# Reshaping a nanobody against the acetolactate synthase small subunit

The starting design was a 116-residue nanobody modelled against the small subunit of *Bacillus subtilis* acetolactate synthase, where it lay across several loops, neighbouring strands and the end of a helix.

Target: MKRIITLTVVNRSGVLNRITGLFTKRHYNIESITVGHTETAGVSRITFVVHVEGENDVEQLTKQLNKQIDVLKVTDITNQSIVQRELALIKVVSAPSTRTEINGIIEPFRASVVDVSRDSIVVQVTGESNKIEALIELLKPYGIKEIARTGTTAFARGTQQKASSNKTISIV

Starting nanobody: QLQLVESGGGLVQAGGSMRLSCAASGTVDILAMGWHRQAPGKQRELVAKIYEETPSYDDSVKGRFTISRDNTKNTVYLQMNSLKVEDTAVYYCAAIGLDYNNRTYWGQGTQVTVSS

Predicted starting complex, target first:
């Protein structure tokens, strides 16, 4: 099952290595990791998208994360109403004869061309993973040279959303 | 630089209660505070931590220990209830400072001994 787990961590040397080591040791299938600074000095946010076998796996992962001195807060937001986004860059084979058709394909996705060369273009798209996958499938017939994806970053939607399952470790 | 001074340790009977205190002083702002413990022959382990008034506990103490922080005094407390012999350890105060590398500062430790 797919889980979206967010961490608030101390921004210091070695923190990502120590945290990802827990995932490696337990053989979790990591779909994506995003890391960035937050509005608070000295604090970073990590968003993990992982595949686990069941609720016990999530509880064990959460327990192990909570034992880390670097980890200030752990929240499983999977069962909440969420806002999630990913950026992808897709390098597609392009010739003058196909460029108009490719532009027609990407426009409904609100994607844009961000680089042009003699034989290829780079398309930028942002959105949820399903949107990005759909665009990739539509571009495959033209020849995809490279894909670069950031991975997912996510927030639980505003405080009006009811938590159906409380996975926050910081709850007493 | 931060200096952390623990107090409140000592000897207590199983089933009893004890309150630890840790006062922080210095020129570095504090991001988070917490308590660790080290039993003889064992590694230091997290007991409880508090970040932005949100506490977090190790499963072994959940429901028995309560961490709190007095922001006006830069002091963190650990209320320990229903103490067990296995809680016997040196308890260390920890603080994460907003300095060059957001370092963890440690107190000297206070002994807590729970007798049966």
């Amino acid at each position: 099952m797919k889980r979206i787990i967010t961490l608030t961590v101390v921004n210091r040397s070695g923190v990502l290595n120590r945290i990802t080591g827990l995932f490696t040791k337990r053989h979790y299938n990591i779909e994506s990791i995003t890391v960035g600074h937050t509005e608070t000095a000295g604090v970073s946010r990590i968003t993990f998208v992982v595949h686990v076998e069941g609720e016990n796996d999530v509880e064990q992962l959460t327990k192990q994360l909570n034992k880390q001195i670097d980890v200030l807060k752990v929240t499983d937001i999977t069962n909440q109403s969420i806002v999630q986004r990913e950026l992808a860059l897709i390098k597609v084979v392009s010739a003058p004869s196909t460029r108009t058709e490719i532009n027609g394909i990407i426009e409904p996705f609100r994607a844009s061309v961000v680089d042009v060369s003699r034989d290829s273009i780079v398309v930028q798209v942002t959105g949820e993973s399903n949107k990005i996958e759909a665009l990739i499938e539509l571009l495959k017939p033209y020849g995809i040279k490279e894909i670069a994806r950031t991975g997912t970053t996510a927030f639980a939607r505003g405080t009006q959303q009811k938590a159906s399952s409380n996975k926050t470790i910081s709850i007493v | 630089q931060l200096q952390l001074v623990e107090s409140g340790g000592g000897l207590v009977q199983a089933g009893g209660s004890m309150r630890l205190s840790c006062a922080a002083s210095g020129t570095v702002d504090i991001l988070a505070m917490g308590w660790h413990r080290q039993a003889p022959g064992k590694q230091r382990e997290l007991v409880a931590k508090i970040y932005e008034e949100t506490p977090s506990y190790d499963d072994s103490v959940k429901g028995r220990f309560t961490i709190s922080r007095d922001n006006t005094k830069n002091t963190v407390y650990l209320q320990m209830n229903s103490l067990k012999v296995e809680d016997t350890a040196v308890y260390y105060c920890a603080a994460i400072g907003l300095d060059y590398n957001n370092r963890t500062y440690w107190g000297q430790g206070t002994q807590v001994t729970v007798s049966s």

Numbering runs sequentially along each chain, and residues belong to the binder unless marked as the target's. In CDR2, K49 hydrogen-bonded to the backbone of target N66, Q68 and V71. L31 and Y51 met at target L72, while CDR3 reached target V10, N11 and R12. From the framework, H36 and W106 rested on target I69, L46 lay against target K67, and D59 formed a salt bridge with target K63.

Nothing was measured in the laboratory: all structures were predicted, and each effect was judged from the computed interface. Every variant was built on and compared with the best design so far, called the reference.

## 1. Y51W and N101Y

Y51 lay against target T8 and L72, while N101 in CDR3 grazed target R12. With both replaced, affinity was predicted to hold steady. Tryptophan kept the same partners, suggesting that either aromatic ring suited this strand surface, and Y101 stayed peripheral.

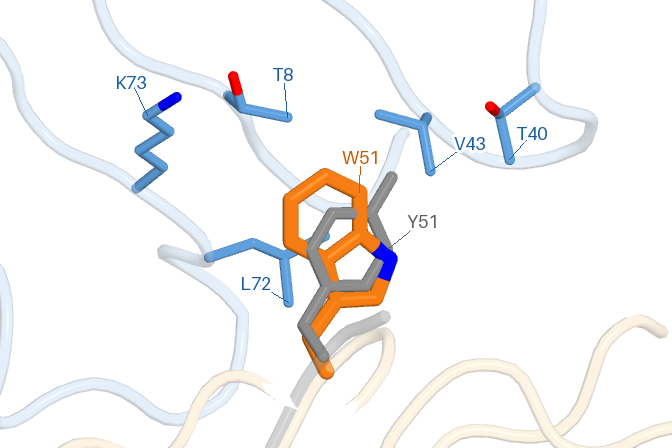
Y51W near target T8 and L72, with the old side chain gray, the new one orange and target residues blue. In every panel, a dashed line is a polar contact in that particular model; the text goes by what most predictions agree on, which may be fewer bonds.

## 2. E52N, D58W, N102I and T104F

E52 and D58 in CDR2 only brushed target T40 and K67. N102 hydrogen-bonded to target N11 and R12, and T104 bonded to target R12 while touching target I69. The replacements sharply reduced predicted affinity, leaving no reliable pose. Losing the polar CDR3 side chains was a plausible cause, although neither was tested alone.

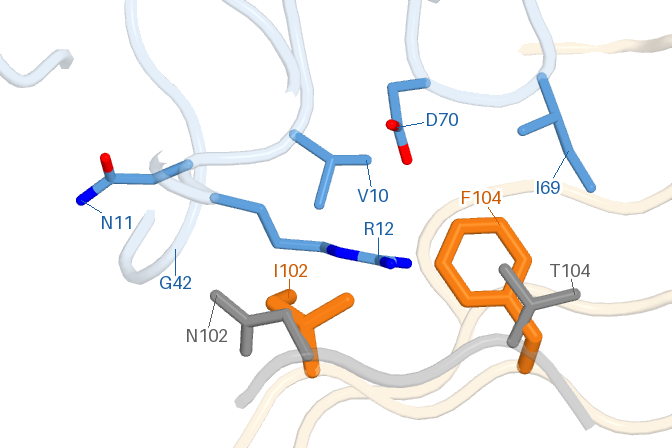
N102I and T104F with target N11, R12 and I69.

## 3. S56N and D99Y

S56 in CDR2 skimmed target N66, and D99 in CDR3 had no lasting contact. For modelled binding, this pair was harmful. N56 settled against target N66, but the pose shifted, costing framework contacts and the bond from K49 to target Q68. E52 also approached target E39, where like charges may have repelled.

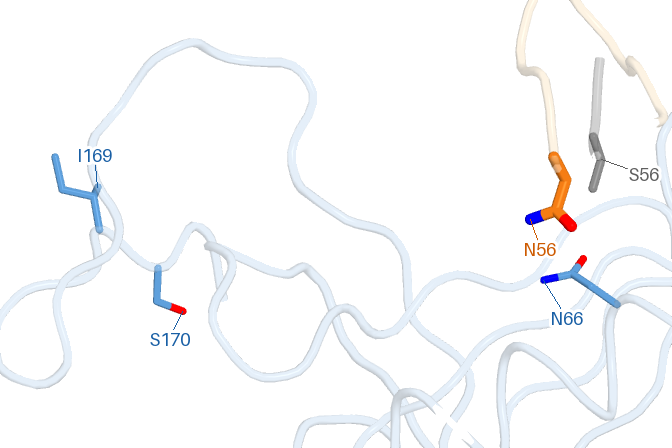
S56N with target N66, I169 and S170.

## 4. P55Q, I96E, N101Q and R103E

I96 in CDR3 rested on target V10, N101 and R103 grazed target R12, and P55 in CDR2 had no stable partner. With these replacements in place, the nanobody was expected to bind far worse. It could not be placed with confidence. A charge at the hydrophobic contact of position 96 was a likely but unisolated cause.

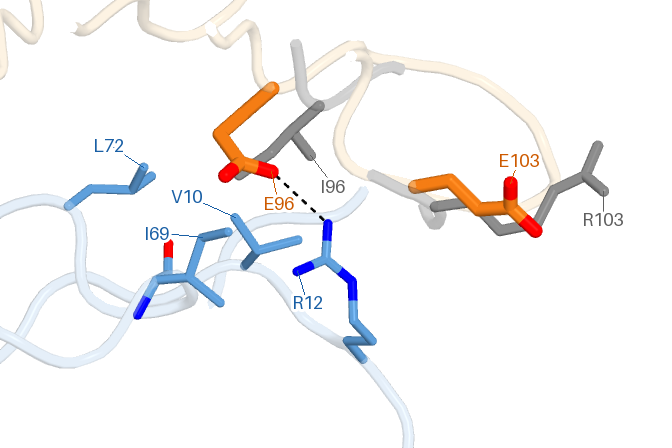
I96E and R103E with target V10, R12 and I69.

## 5. L31I and P55K

L31 in CDR1 touched target V43 and L72, whereas P55 made no steady contact. Affinity was predicted to rise with this pair, and the variant became the reference. I31 now met target G42, T54 reached target K73, and L98 reached target A41. K55 found no partner, so the gain may have reflected a subtle reseating, attributable to either replacement.

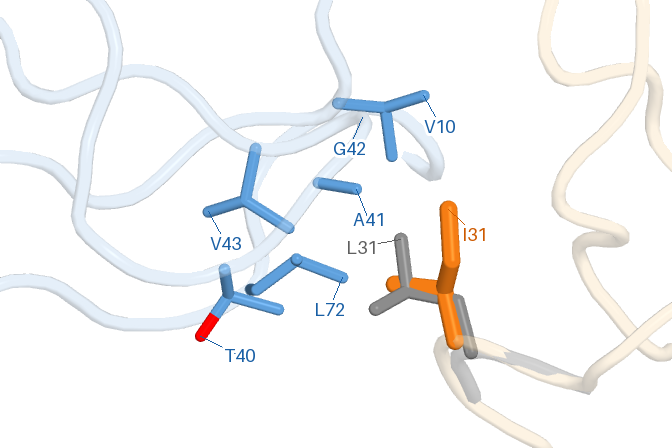
L31I among target A41, G42, V43 and L72.

## 6. Y51W, S56N, L98Q and N101Y

Y51 covered target T8 and L72, and L98 in CDR3 touched target A41. S56 was barely in reach of target N66, as was N101 of target R12 and S13. The replacements were neutral for predicted affinity. W51 extended to target K73, N56 hydrogen-bonded to target N66, and Q98 bonded to the backbone of target A41. Such bonds may merely have repaid the cost of displacing water.

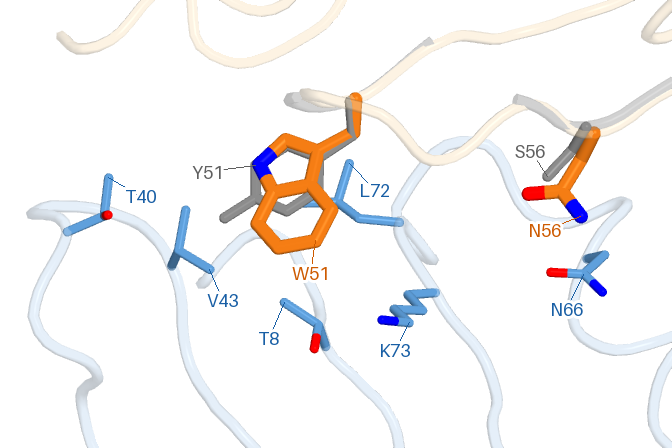
Y51W and S56N with target T8, N66, L72 and K73.

## 7. D29P, Y51W, L98Q and Y100K

D29 in CDR1 and Y100 in CDR3 lacked steady contacts, while Y51 lay on the target's strands and L98 on target A41. For computed binding, the combination was inconsequential. W51 and Q98 repeated their added contacts, and P29 and K100 remained unengaged, which probably explained their tolerance.

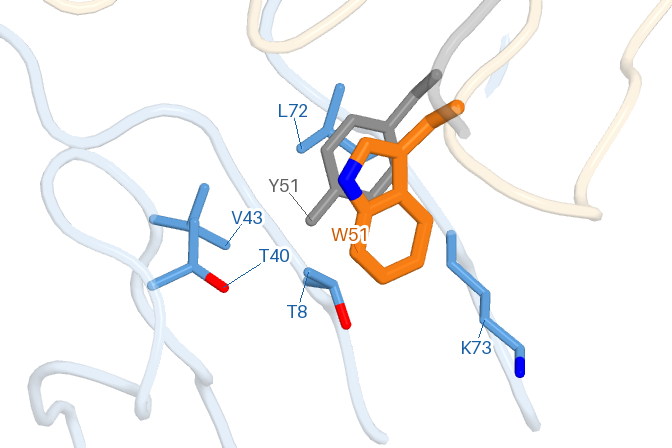
Y51W beside target T8, L72 and K73.

## 8. Y51W, S56N and L98Q

These replacements revisited the residues facing target T8 and L72, target N66 and target A41, respectively. The resulting nanobody was expected to bind about as well as the reference. N56 leaned on target N66 without a hydrogen bond, and H36 lost target I69, so gains and losses may have cancelled.

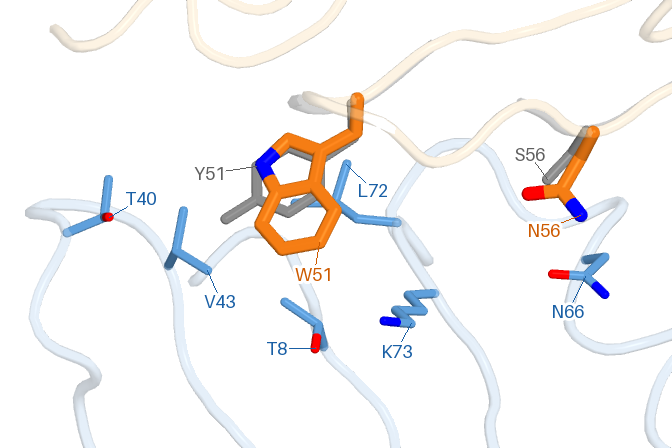
Y51W and S56N near target T8, N66 and L72.

## 9. Y51W and L98Q

Here only Y51, on the target's strands, and L98, on target A41, were replaced. Predicted affinity held steady. The contact with target K73 and the bond to target A41 returned, but the pose shifted, and L46 took over from T104 and W106 at target I69. The pair seemed to redistribute contacts without net benefit.

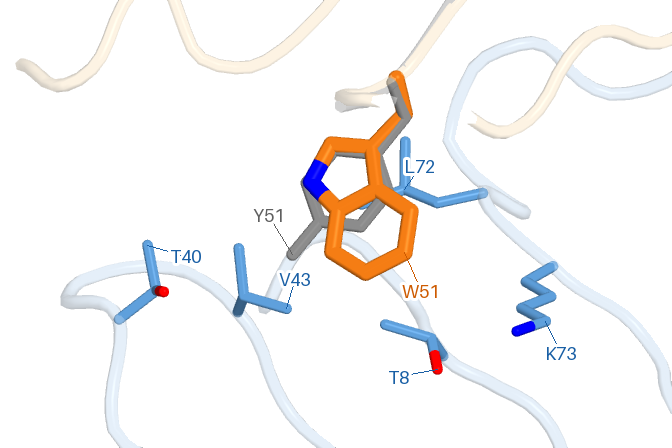
Y51W with target T8, V43, L72 and K73.

## 10. Y51W, G97A, L98Q and R103E

The same pair was joined by replacements in CDR3 at G97, which had no stable contact, and R103, which brushed target R12. Together they slightly enhanced predicted affinity, and all four entered the reference.

Comparison with variant 9 pointed to G97A, R103E or both, although neither residue gained a contact. Alanine may have stiffened the loop, whose I96 now also reached target I69, and glutamate may have relieved repulsion near target R12.

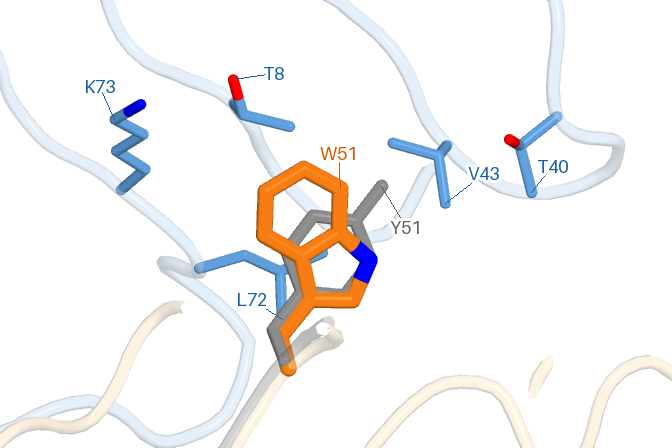
Y51W alongside target T8, L72 and K73.

## 11. I31M, G34F and E103Q

In CDR1, I31 touched target G42 and G34 skimmed target I69, while E103 grazed target R12. For modelled binding, the set was probably harmful. M31 spread onto target V10 and V43, and F34 met target I69, which H36, L46 and I96 all relinquished. The large ring may have crowded out its neighbours.

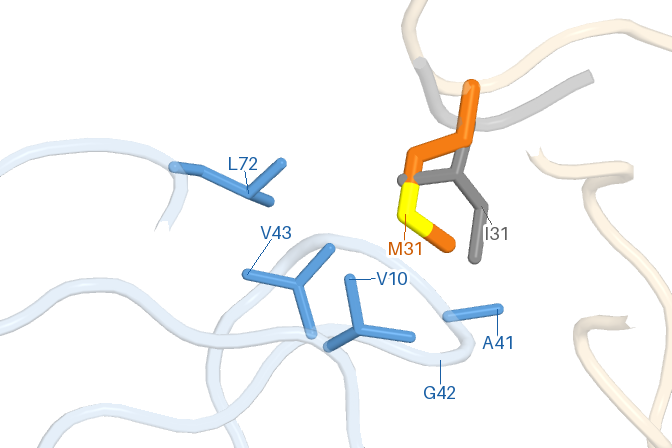
I31M among target V10, G42 and V43.

## 12. S56N and N101Y

S56 and N101 still made only glancing contact with target N66 and R12, respectively. With both replaced, the nanobody was expected to bind much as before. N56 rested on target N66 and Y101 remained marginal. T104 and W106 regained target I69 as H36 and L46 lost it, apparently an even exchange.

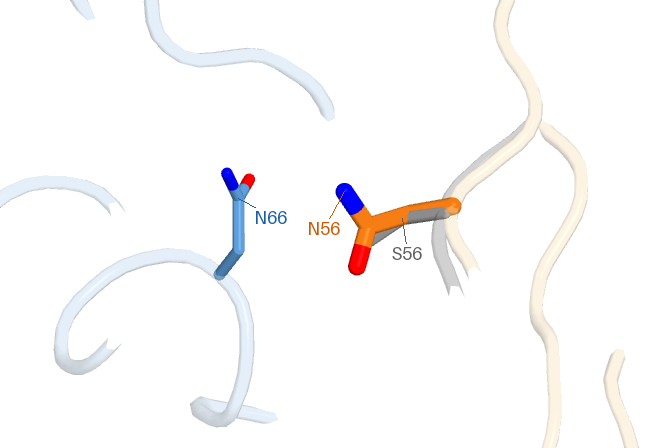
S56N beside target N66.

## 13. S56N, D99Y and N101Y

This variant repeated the preceding pair and also replaced D99, which had no steady partner. Affinity was predicted to rise slightly, and all three replacements passed into the reference.

Y99 lay against target A41, while Y101 now nestled among target V10, N11, R12 and G42 and made a backbone hydrogen bond to target R12. N102 traded its bond to the backbone of target N11 for one to target S13. Only D99Y distinguished this from variant 12, yet it had accompanied a loss in variant 3. Its value therefore seemed to depend on context, perhaps on helping Y101 into place.

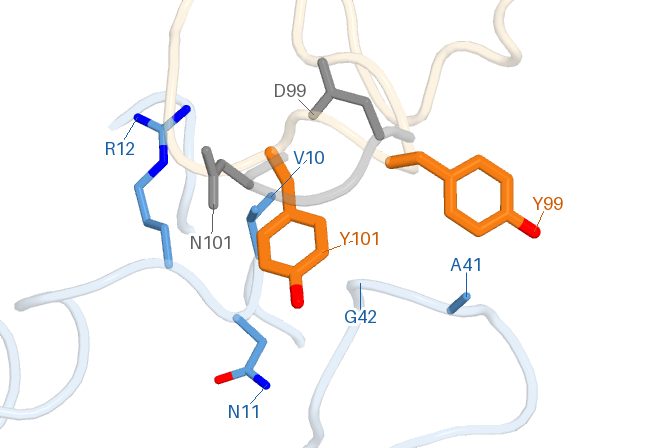
N101Y and D99Y with target V10, R12 and A41, the old binder superimposed on the new pose.

## 14. E52Q, N56T, Y99D and E103R

E52 was unengaged, N56 touched target N66, Y99 touched target A41, and E103 made a backbone hydrogen bond to target R12. The replacements slightly reduced predicted affinity. T56 preserved its contact and Q52 grazed target T40, but D99 disengaged and R103 only brushed target R12. The CDR3 reversions thus seemed the likelier cause.

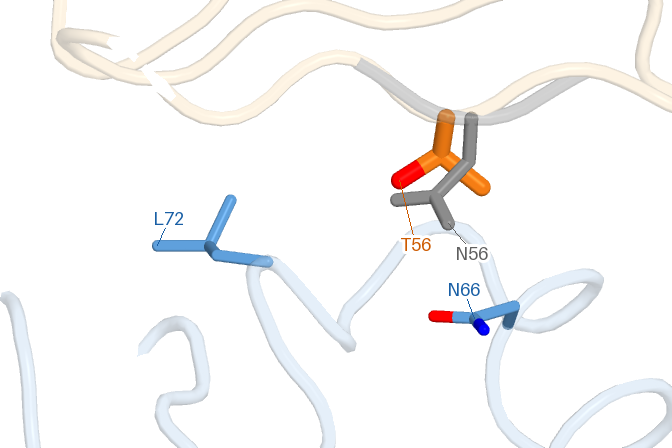
N56T with target N66 and L72.

## 15. K49E, I96Y and Y99S

K49 bonded to the backbone of target N66, Q68 and V71, I96 fitted against target V10, I69 and D70, and Y99 met target A41. For predicted binding, the combination was severely harmful, and no dependable pose emerged. Glutamate cannot donate hydrogen bonds to backbone carbonyls as lysine does, and tyrosine may have been too large at position 96, but these effects were not separated.

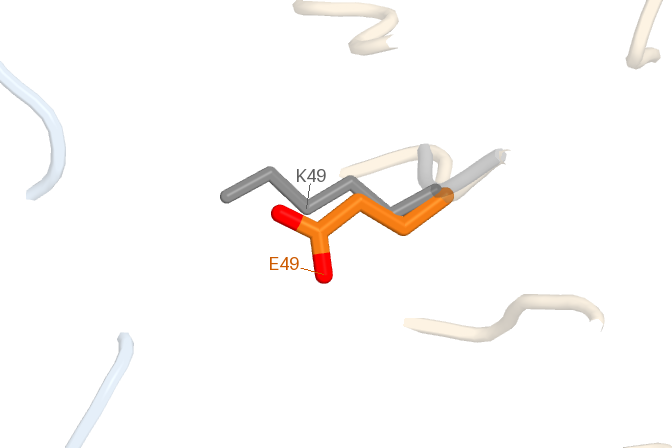
K49E, with the old binder superimposed on the new pose.

## 16. G34L and I96M

G34 lay at the edge of target I69, which I96 contacted along with target V10 and D70. With both replaced, the nanobody was expected to bind far worse. L34 reached target I69, and M96 kept its predecessor's partners while adding target R12, although I31 lost target L72. The contacts did not explain so large a loss; crowding around target I69 was one possibility.

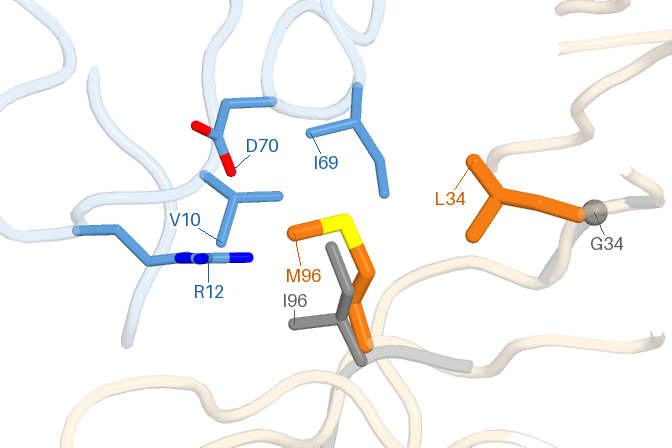
I96M and G34L with target V10, I69 and D70, the old binder overlaid on the new pose.

## 17. A97G and Y101N

These replacements restored two starting residues. A97 had no steady contact, whereas Y101 engaged target V10, N11, R12 and G42. Affinity was predicted to fall steeply. N101 held none of those contacts, and I96 lost target I69. The remodelled loop had plausibly come to depend on the tyrosine, although added flexibility from glycine could also have contributed.

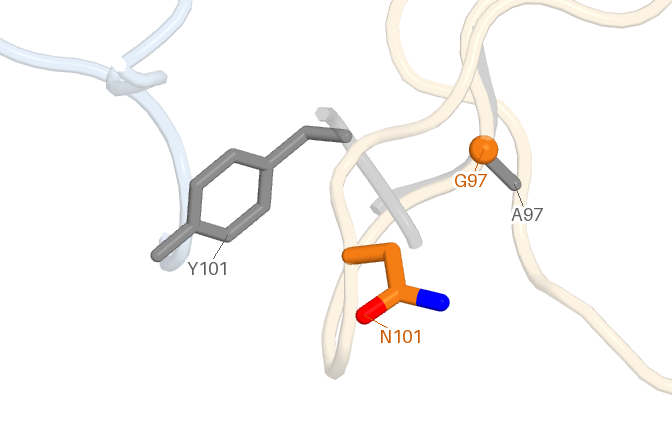
Y101N and A97G, with the old binder overlaid on the new pose.

## The resulting design and the target's preferences

Variant 13 was the best design overall, carrying L31I, Y51W, P55K, S56N, G97A, L98Q, D99Y, N101Y and R103E. It was predicted to bind far better than the starting nanobody, with moderate confidence in its interface.

Final nanobody: QLQLVESGGGLVQAGGSMRLSCAASGTVDIIAMGWHRQAPGKQRELVAKIWEETKNYDDSVKGRFTISRDNTKNTVYLQMNSLKVEDTAVYYCAAIAQYYYNETYWGQGTQVTVSS

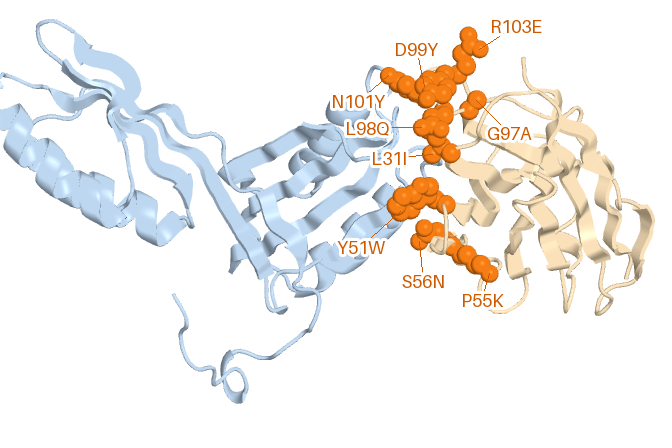
The final complex, with the target pale blue, the binder pale orange and side chains that differ from the start as orange spheres.

The predictions favored a binder that kept lysine at 49 against the target's backbone, aspartate at 59 opposite target K63, and isoleucine at 96 against target V10 and I69. Either tyrosine or tryptophan served at 51, and isoleucine at 31 was favored in company with lysine at 55. In CDR3, the preferred arrangement combined tyrosines at 99 and 101 with alanine at 97 and glutamate at 103, retaining small polar residues at 102 and 104 beside target R12. These preferences emerged in combinations and may not transfer singly.

The predictions disfavored sets that put acidic residues at 49 or 96, added bulk at 34 or 96, or made 102 and 104 hydrophobic. Extra contacts alone, such as those of W51, N56 and Q98, were not enough to improve predicted binding.